# Side-chain swaps in a minibinder against a polymer-forming cytoskeletal protein

The target is a polymer-forming cytoskeletal protein from Candidatus Pelagibacteraceae.

Target sequence: MSSSNSLLLSDVELKGKITEKDDIILGCKFDGNIVASKVNVSDSAIINGDINANEIEVNGKINGSLAAKKVKINSGCNFEGDVVGESISIQEGANIKIQALTKKGV

Starting binder sequence: DSEDGRLNLTAYREGGITYLTIETDEEDEKLFKKLAKQILDLPDKMFDALMKAFRKMRKSGKKSATLEFDSKNRLIKLD

All structures and binding effects here are computed rather than measured, and they may be mistaken.

## Aspartate 41 to leucine

The bottom line on swapping the binder's aspartate 41 to leucine is much poorer predicted binding. Asp41 sits in a loop, where its backbone hydrogen-bonds to the backbone of target Ile90 and Glu92. The mutant cannot be placed reliably on the target, so we have no new contacts to inspect. The loop may prefer a small polar residue here. The starting design remains the parent sequence, the best so far and the basis for the next swap.

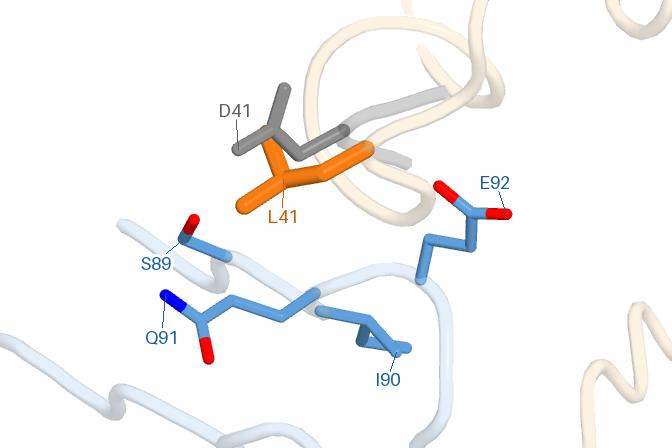
Aspartate 41 to leucine, laid onto the parent's pose, with the old side chain gray, the new one orange, and target Ser89, Ile90, Gln91 and Glu92 blue. Here and below, any dashes link polar atoms that lie close in one sampled model; some don't hold up in repeat predictions, and the text doesn't count them.

## Alanine 11 to methionine

Calculations indicate that changing alanine 11 to methionine favors complex formation. In the binder's first strand, both residues make backbone hydrogen bonds with target Ile96 and rest against it. Since the partner is unchanged, the reason is an inference: methionine's long, flexible, nonpolar side chain probably fills the space beside Ile96 better than a methyl group. Met11 joins the parent sequence.

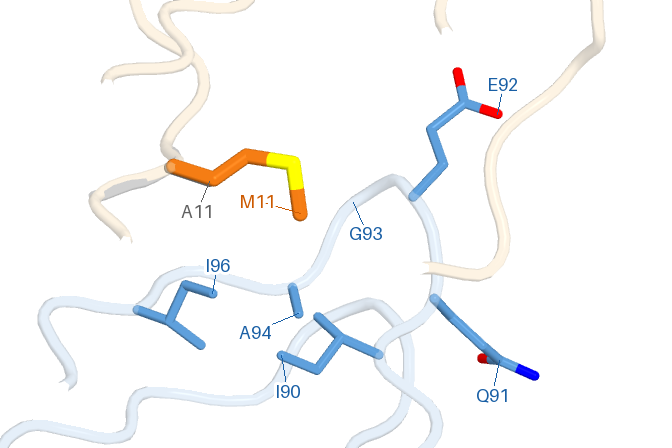
Alanine 11 to methionine, with target Ile90 through Ala94 and Ile96.

## Methionine 11 to glutamine

Swapping methionine 11 to glutamine probably makes a worse binder, by prediction. Gln11 keeps the Ile96 contacts, touches target Glu92, and hydrogen-bonds to the backbone of target Gln91, Glu92 and Ala94. Elsewhere, binder Tyr12 meets target Asn95, while binder Asp41 loses its backbone bond to Glu92.

Extra hydrogen bonds need not help. An amide must shed water to make them, and that cost may outweigh the return here. Met11 stays.

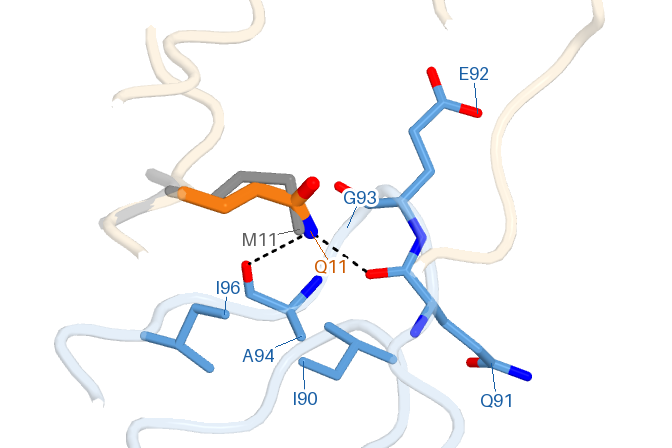
Methionine 11 to glutamine, with target Gln91, Glu92, Ala94 and Ile96.

## Leucine 9 to arginine

There is reason to expect that changing leucine 9 to arginine makes binding much weaker. Leu9, in the first strand, nestles against target Ile96 and Ile98 and pairs with the Ile98 backbone. With arginine, no dependable bound arrangement emerges. Burying a charge among nonpolar side chains is costly, which is the likely trouble. The parent sequence keeps Leu9.

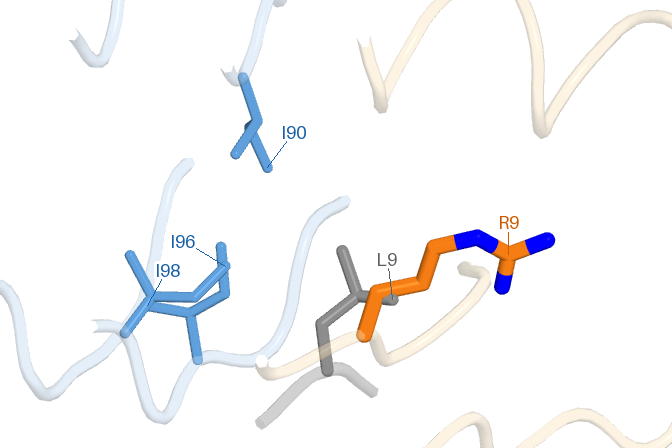
Leucine 9 to arginine, laid onto the parent's pose, with target Ile90, Ile96 and Ile98.

## Threonine 10 to glutamate

The binder is altered by swapping threonine 10 to glutamate, and its predicted grip stays about as it was. Thr10, also in the first strand, only grazes target Ile96 and Lys97, whereas Glu10 lies against Lys97. Opposite charges look attractive, but water may screen them enough to leave little benefit. The swap is not carried forward.

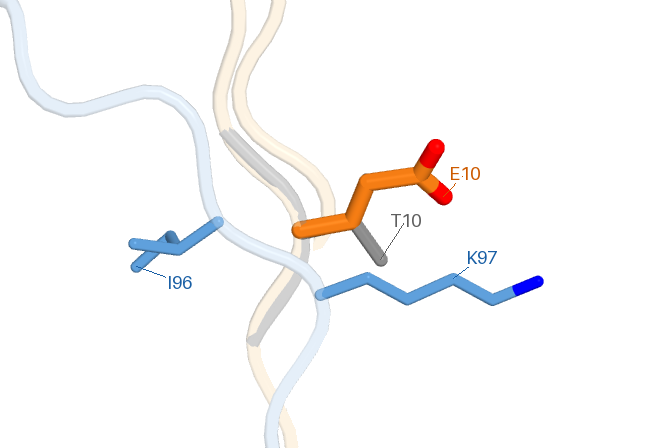
Threonine 10 to glutamate, with target Ile96 and Lys97.

## Aspartate 41 to tyrosine

For aspartate 41 to tyrosine, the bottom line is poorer predicted binding. Tyr41 keeps the loop's backbone bonds to target Ile90 and Glu92 and adds contact with Ser89 and Gln91. Binder Tyr12 reaches target Asn95, but binder Leu42 loses touch with Glu92. Tyrosine does less harm than leucine did, yet both results suggest that this loop is better served by the small, charged aspartate, which stays.

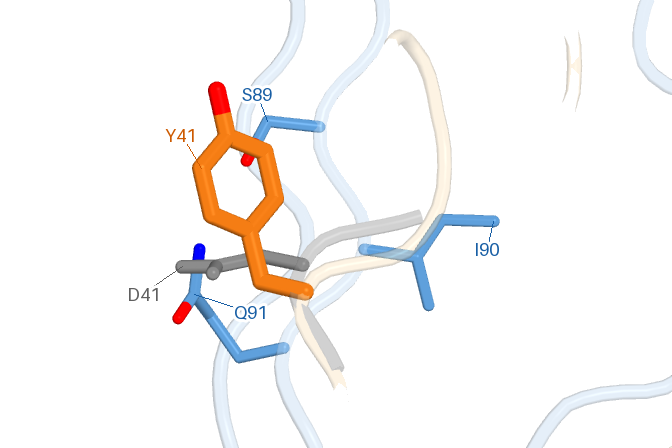
Aspartate 41 to tyrosine, with target Ser89, Ile90 and Gln91.

## Leucine 40 to tyrosine

The prediction marks leucine 40 to tyrosine as probably a far worse binder. Leu40 belongs to the same loop and leans on target Ile90, a match between two aliphatic side chains. The mutant has no trustworthy placement on the target. A larger, rigid ring with a hydroxyl may not fit where leucine does, and the swap is dropped.

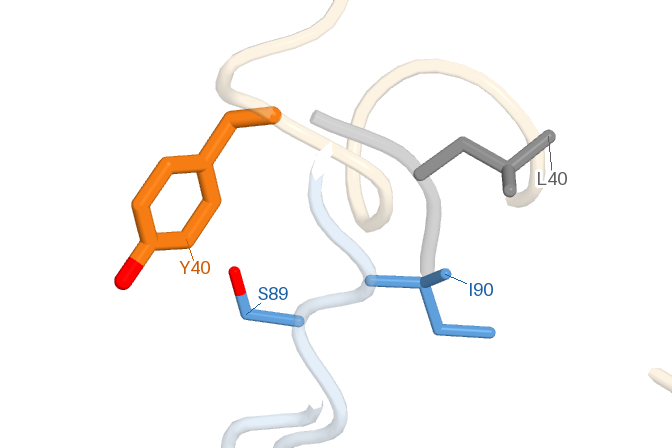
Leucine 40 to tyrosine, laid onto the parent's pose, with target Ser89 and Ile90.

## Leucine 7 to tryptophan

We can expect the swap of leucine 7 to tryptophan to make binding weaker. Either residue pairs its backbone with target Ala100, so this part of the first strand stays aligned. The difference appears nearby, where binder Leu9 loses contact with target Ile96. Residues two apart on a strand point the same way, so the bulky indole may disturb Leu9. Leu7 is retained.

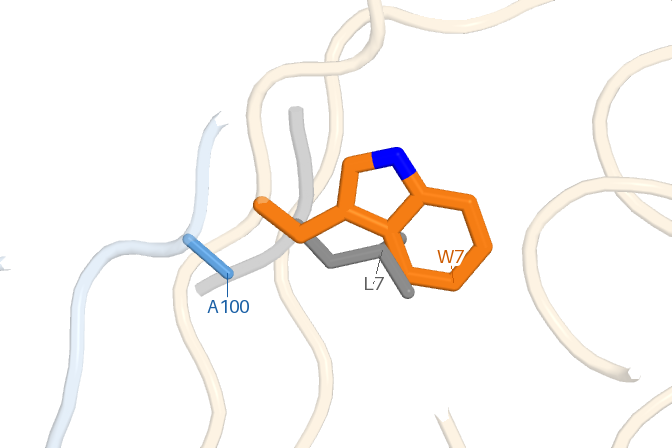
Leucine 7 to tryptophan, with target Ala100.

## Methionine 11 to valine

Changing methionine 11 to valine greatly loosens the binder's predicted grip. Met11 offers both packing and backbone pairing to target Ile96, while the mutant yields no convincing complex. Valine is nonpolar too, but it is short and branches at the beta carbon, right beside the backbone. Shape therefore seems to matter as well as greasiness. The parent sequence is unchanged.

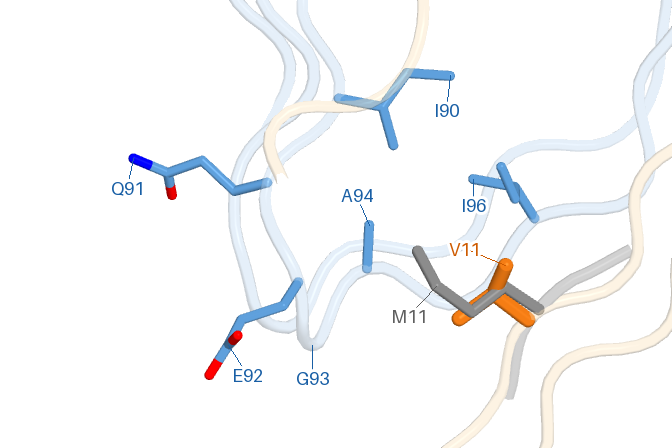
Methionine 11 to valine, with target Ile90 through Ala94 and Ile96.

## Leucine 40 to serine

The verdict on leucine 40 to serine is much poorer predicted binding. The mutant's position on the target is too uncertain to read contacts from, but a small polar serine presumably cannot replace leucine's packing against target Ile90. Together with the tyrosine result, this suggests that the loop needs a medium-sized nonpolar residue here. Leu40 stays.

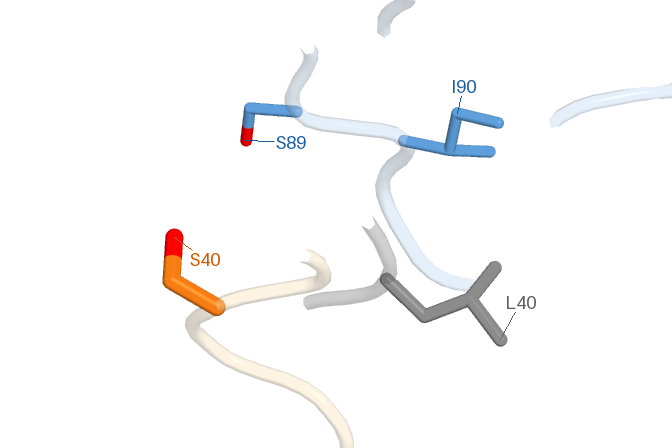
Leucine 40 to serine, laid onto the parent's pose, with target Ser89 and Ile90.

## Aspartate 4 to tyrosine

Calculations indicate that swapping aspartate 4 to tyrosine favors the complex. Near the start of the first strand, Asp4 touches only target Lys103, whereas Tyr4 spreads across Leu101, Thr102 and Lys103. Binder Glu3 gains backbone pairing with target Lys104, and binder Arg6 settles against target Gln99 and Leu101.

In exchange, binder Gly5 gives up a hydrogen bond to target Thr102, though their backbones stay paired, and binder Asp41 loses its backbone bond to target Glu92. The broad ring plausibly helps seat this end of the strand. Tyr4 joins Met11 in the parent sequence.

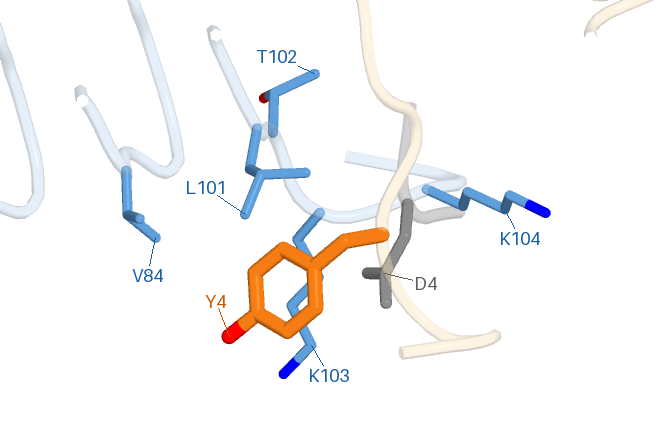
Aspartate 4 to tyrosine, with target Val84 and Leu101 through Lys104.

## Methionine 11 to tryptophan

As modelled, methionine 11 to tryptophan probably gives a worse binder. In the current parent sequence, Met11 touches target Glu92 and Ile96. Trp11 adds Ile90 and Gln91, and binder Tyr12 meets target Asn95. However, the binder's first helix loses contacts: Gln38 with target Ile88 and Thr102, and Ile39 with target Ala100. The large ring may win local contact at the expense of the fit elsewhere. Met11 is kept.

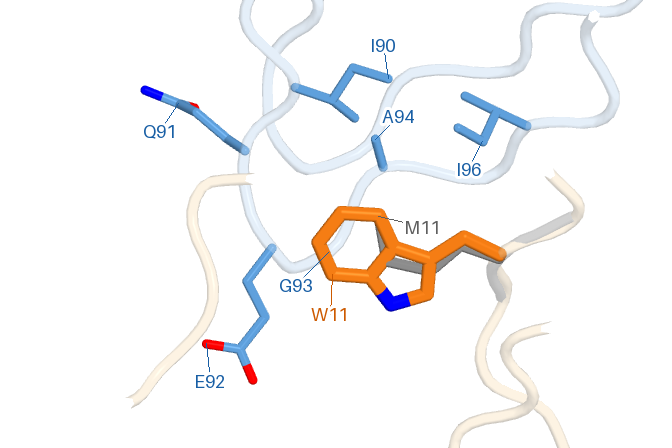
Methionine 11 to tryptophan, with target Ile90, Gln91, Glu92 and Ile96.

## Threonine 18 to asparagine

There is reason to expect that threonine 18 to asparagine makes binding neither stronger nor weaker. Thr18, in the second strand, just brushes target Glu92, and Asn18 has no lasting target contact. Binder Asp41 regains its backbone bond to Glu92, while binder Gln38 parts from target Ile88 and Thr102. The position appears peripheral, and the parent sequence keeps threonine.

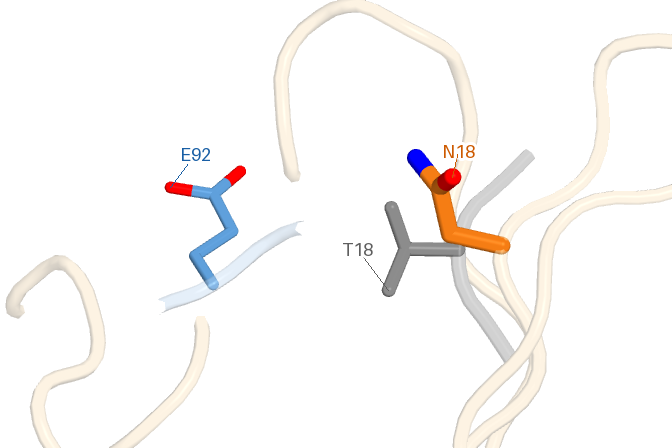
Threonine 18 to asparagine, with target Glu92.

## Methionine 11 to valine, with Tyr4 present

The binder is again altered from methionine 11 to valine, now alongside Tyr4, and its predicted grip is greatly loosened. This time there is a complex to inspect. Val11 keeps the packing and backbone pairing with target Ile96 but no longer reaches Glu92. Binder Gln38, Ile39 and Leu42 also lose contacts with target Ile88, Ala100 and Glu92, respectively. Tyr4 evidently does not compensate for valine, so Met11 stays.

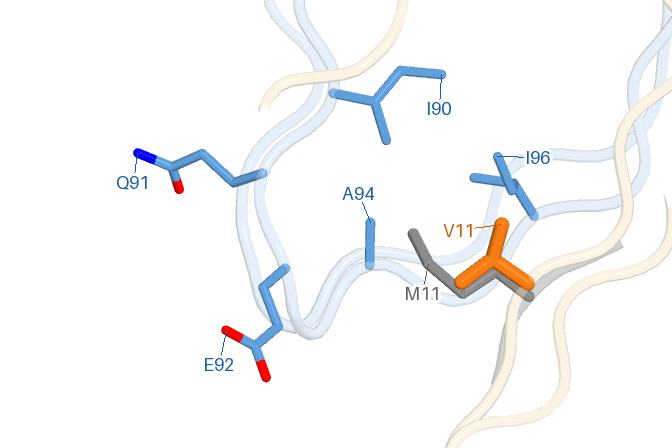
Methionine 11 to valine, with target Ile90, Gln91, Glu92, Ala94 and Ile96.

## Glycine 5 to alanine

The bottom line on glycine 5 to alanine is that predicted binding is essentially unaffected. This first-strand position keeps its backbone pairing with target Thr102, and alanine adds contact with Lys104. Binder Asp41 recovers its bond to target Glu92, but binder Met11 loses touch with Glu92, as does binder Gln38 with target Ile88 and Thr102. Gains and losses may cancel. Gly5 remains.

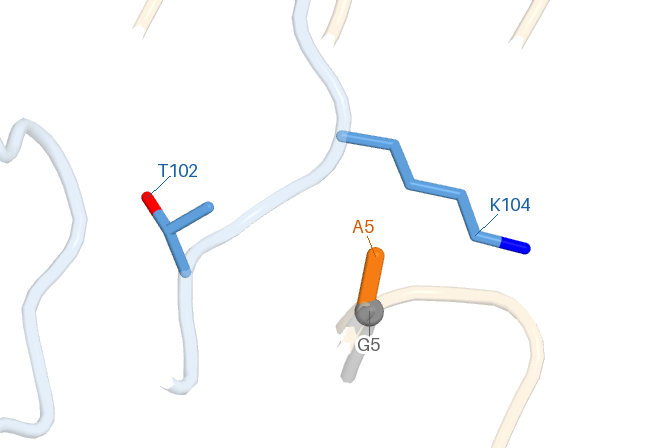
Glycine 5 to alanine, with target Thr102 and Lys104.

## Methionine 11 to isoleucine

Calculations indicate that methionine 11 to isoleucine strongly disfavors complex formation. Ile11 preserves the packing and backbone pairing with target Ile96 and loses only the Glu92 contact, which hardly explains so large an effect. Comparing mutants tells us more: isoleucine is close to methionine in size but shares valine's beta branch, suggesting that bulk beside the backbone fits poorly here. Met11 is retained.

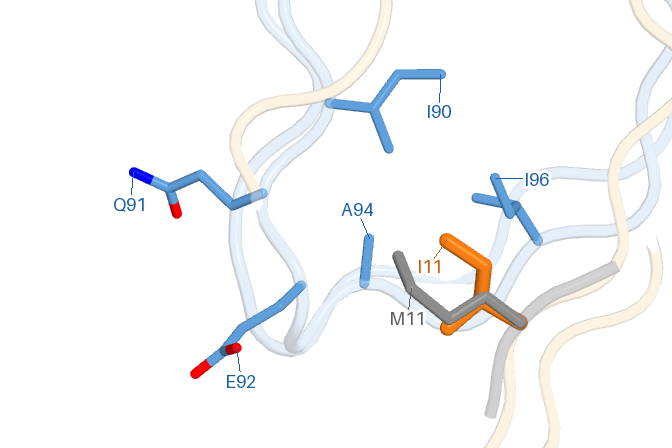
Methionine 11 to isoleucine, with target Ile90, Gln91, Glu92, Ala94 and Ile96.

## Tyrosine 4 to isoleucine

Swapping tyrosine 4 to isoleucine probably makes a far worse binder, according to the prediction. Where Tyr4 covers target Leu101, Thr102 and Lys103, Ile4 only skims Thr102 and Lys104. Binder Gln38 also loses its backbone bond to target Ile88. Nonpolar character alone seems unable to replace the reach and flat face of the ring. Tyr4 stays.

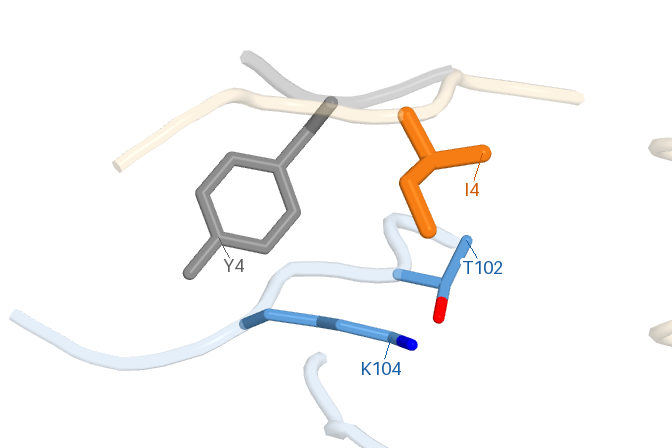
Tyrosine 4 to isoleucine, with the old binder laid onto the new pose beside target Thr102 and Lys104.

## Leucine 50 to isoleucine

We can expect leucine 50 to isoleucine to make binding stronger. This position lies in the second helix, and neither residue makes sustained contact with the target. Elsewhere, binder Met11 loses touch with target Glu92, and binder Gln38 loses its backbone bond to target Ile88. The contacts do not explain the gain, though a change in the binder's internal packing is possible. Ile50 is carried forward.

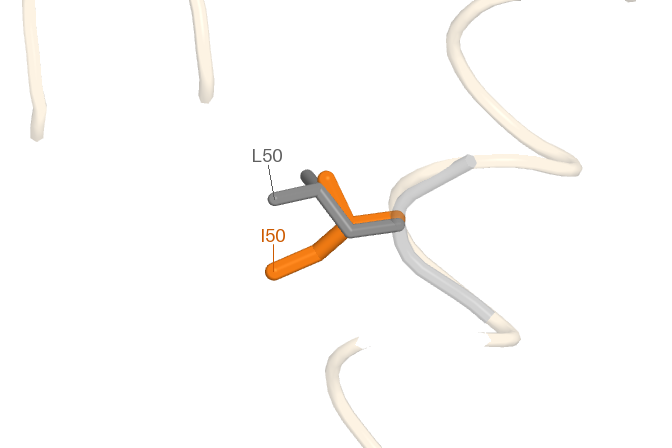
Leucine 50 to isoleucine, with no target residue near enough to be drawn.

## The resulting design

The best design overall combines aspartate 4 to tyrosine, alanine 11 to methionine and leucine 50 to isoleucine. It is predicted to bind far better than the starting design, and its interface is modelled with confidence.

Final binder sequence: DSEYGRLNLTMYREGGITYLTIETDEEDEKLFKKLAKQILDLPDKMFDAIMKAFRKMRKSGKKSATLEFDSKNRLIKLD

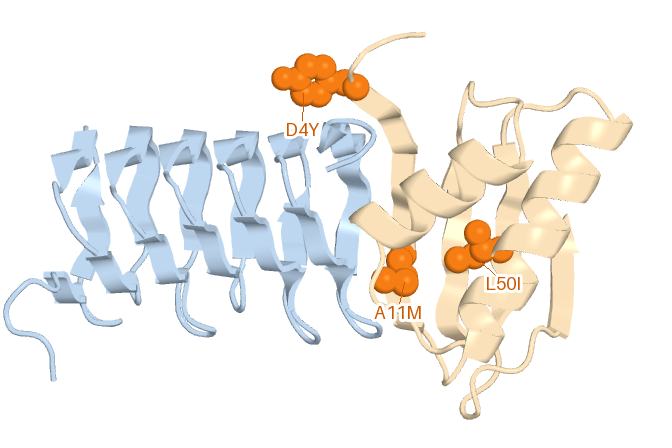
The whole final complex, with the target pale blue, the binder pale orange, and the side chains that differ from the start as orange spheres.

## What this target wants from a binder

The predictions favor a binder strand that runs along target Ile96 through Lys104, secured by backbone hydrogen bonds from binder positions 3, 5, 7, 9 and 11. They prefer an aromatic tyrosine at 4, leucine at 7 and 9, and a flexible, unbranched, nonpolar methionine at 11.

A second patch centers on target Ile90 and Glu92. Binder Ile39 and Leu40 supply nonpolar contact with Ile90, and Asp41, the best residue tried at its position, bonds to the Ile90 backbone. Binder Leu42, Pro43 and Met46 gather around Glu92, which also forms a salt bridge with binder Arg13 and a hydrogen bond with binder Asn73, although no swap tests these residues. The swaps tried at binder positions 5, 10 and 18 make little difference, while isoleucine is preferred at 50, away from the interface.

The predictions argue against beta-branched residues, glutamine or tryptophan at 11, arginine at 9, tryptophan at 7 and isoleucine at 4. In the loop, they favor keeping a medium-sized aliphatic side chain at 40 and avoiding larger, greasier replacements for aspartate at 41.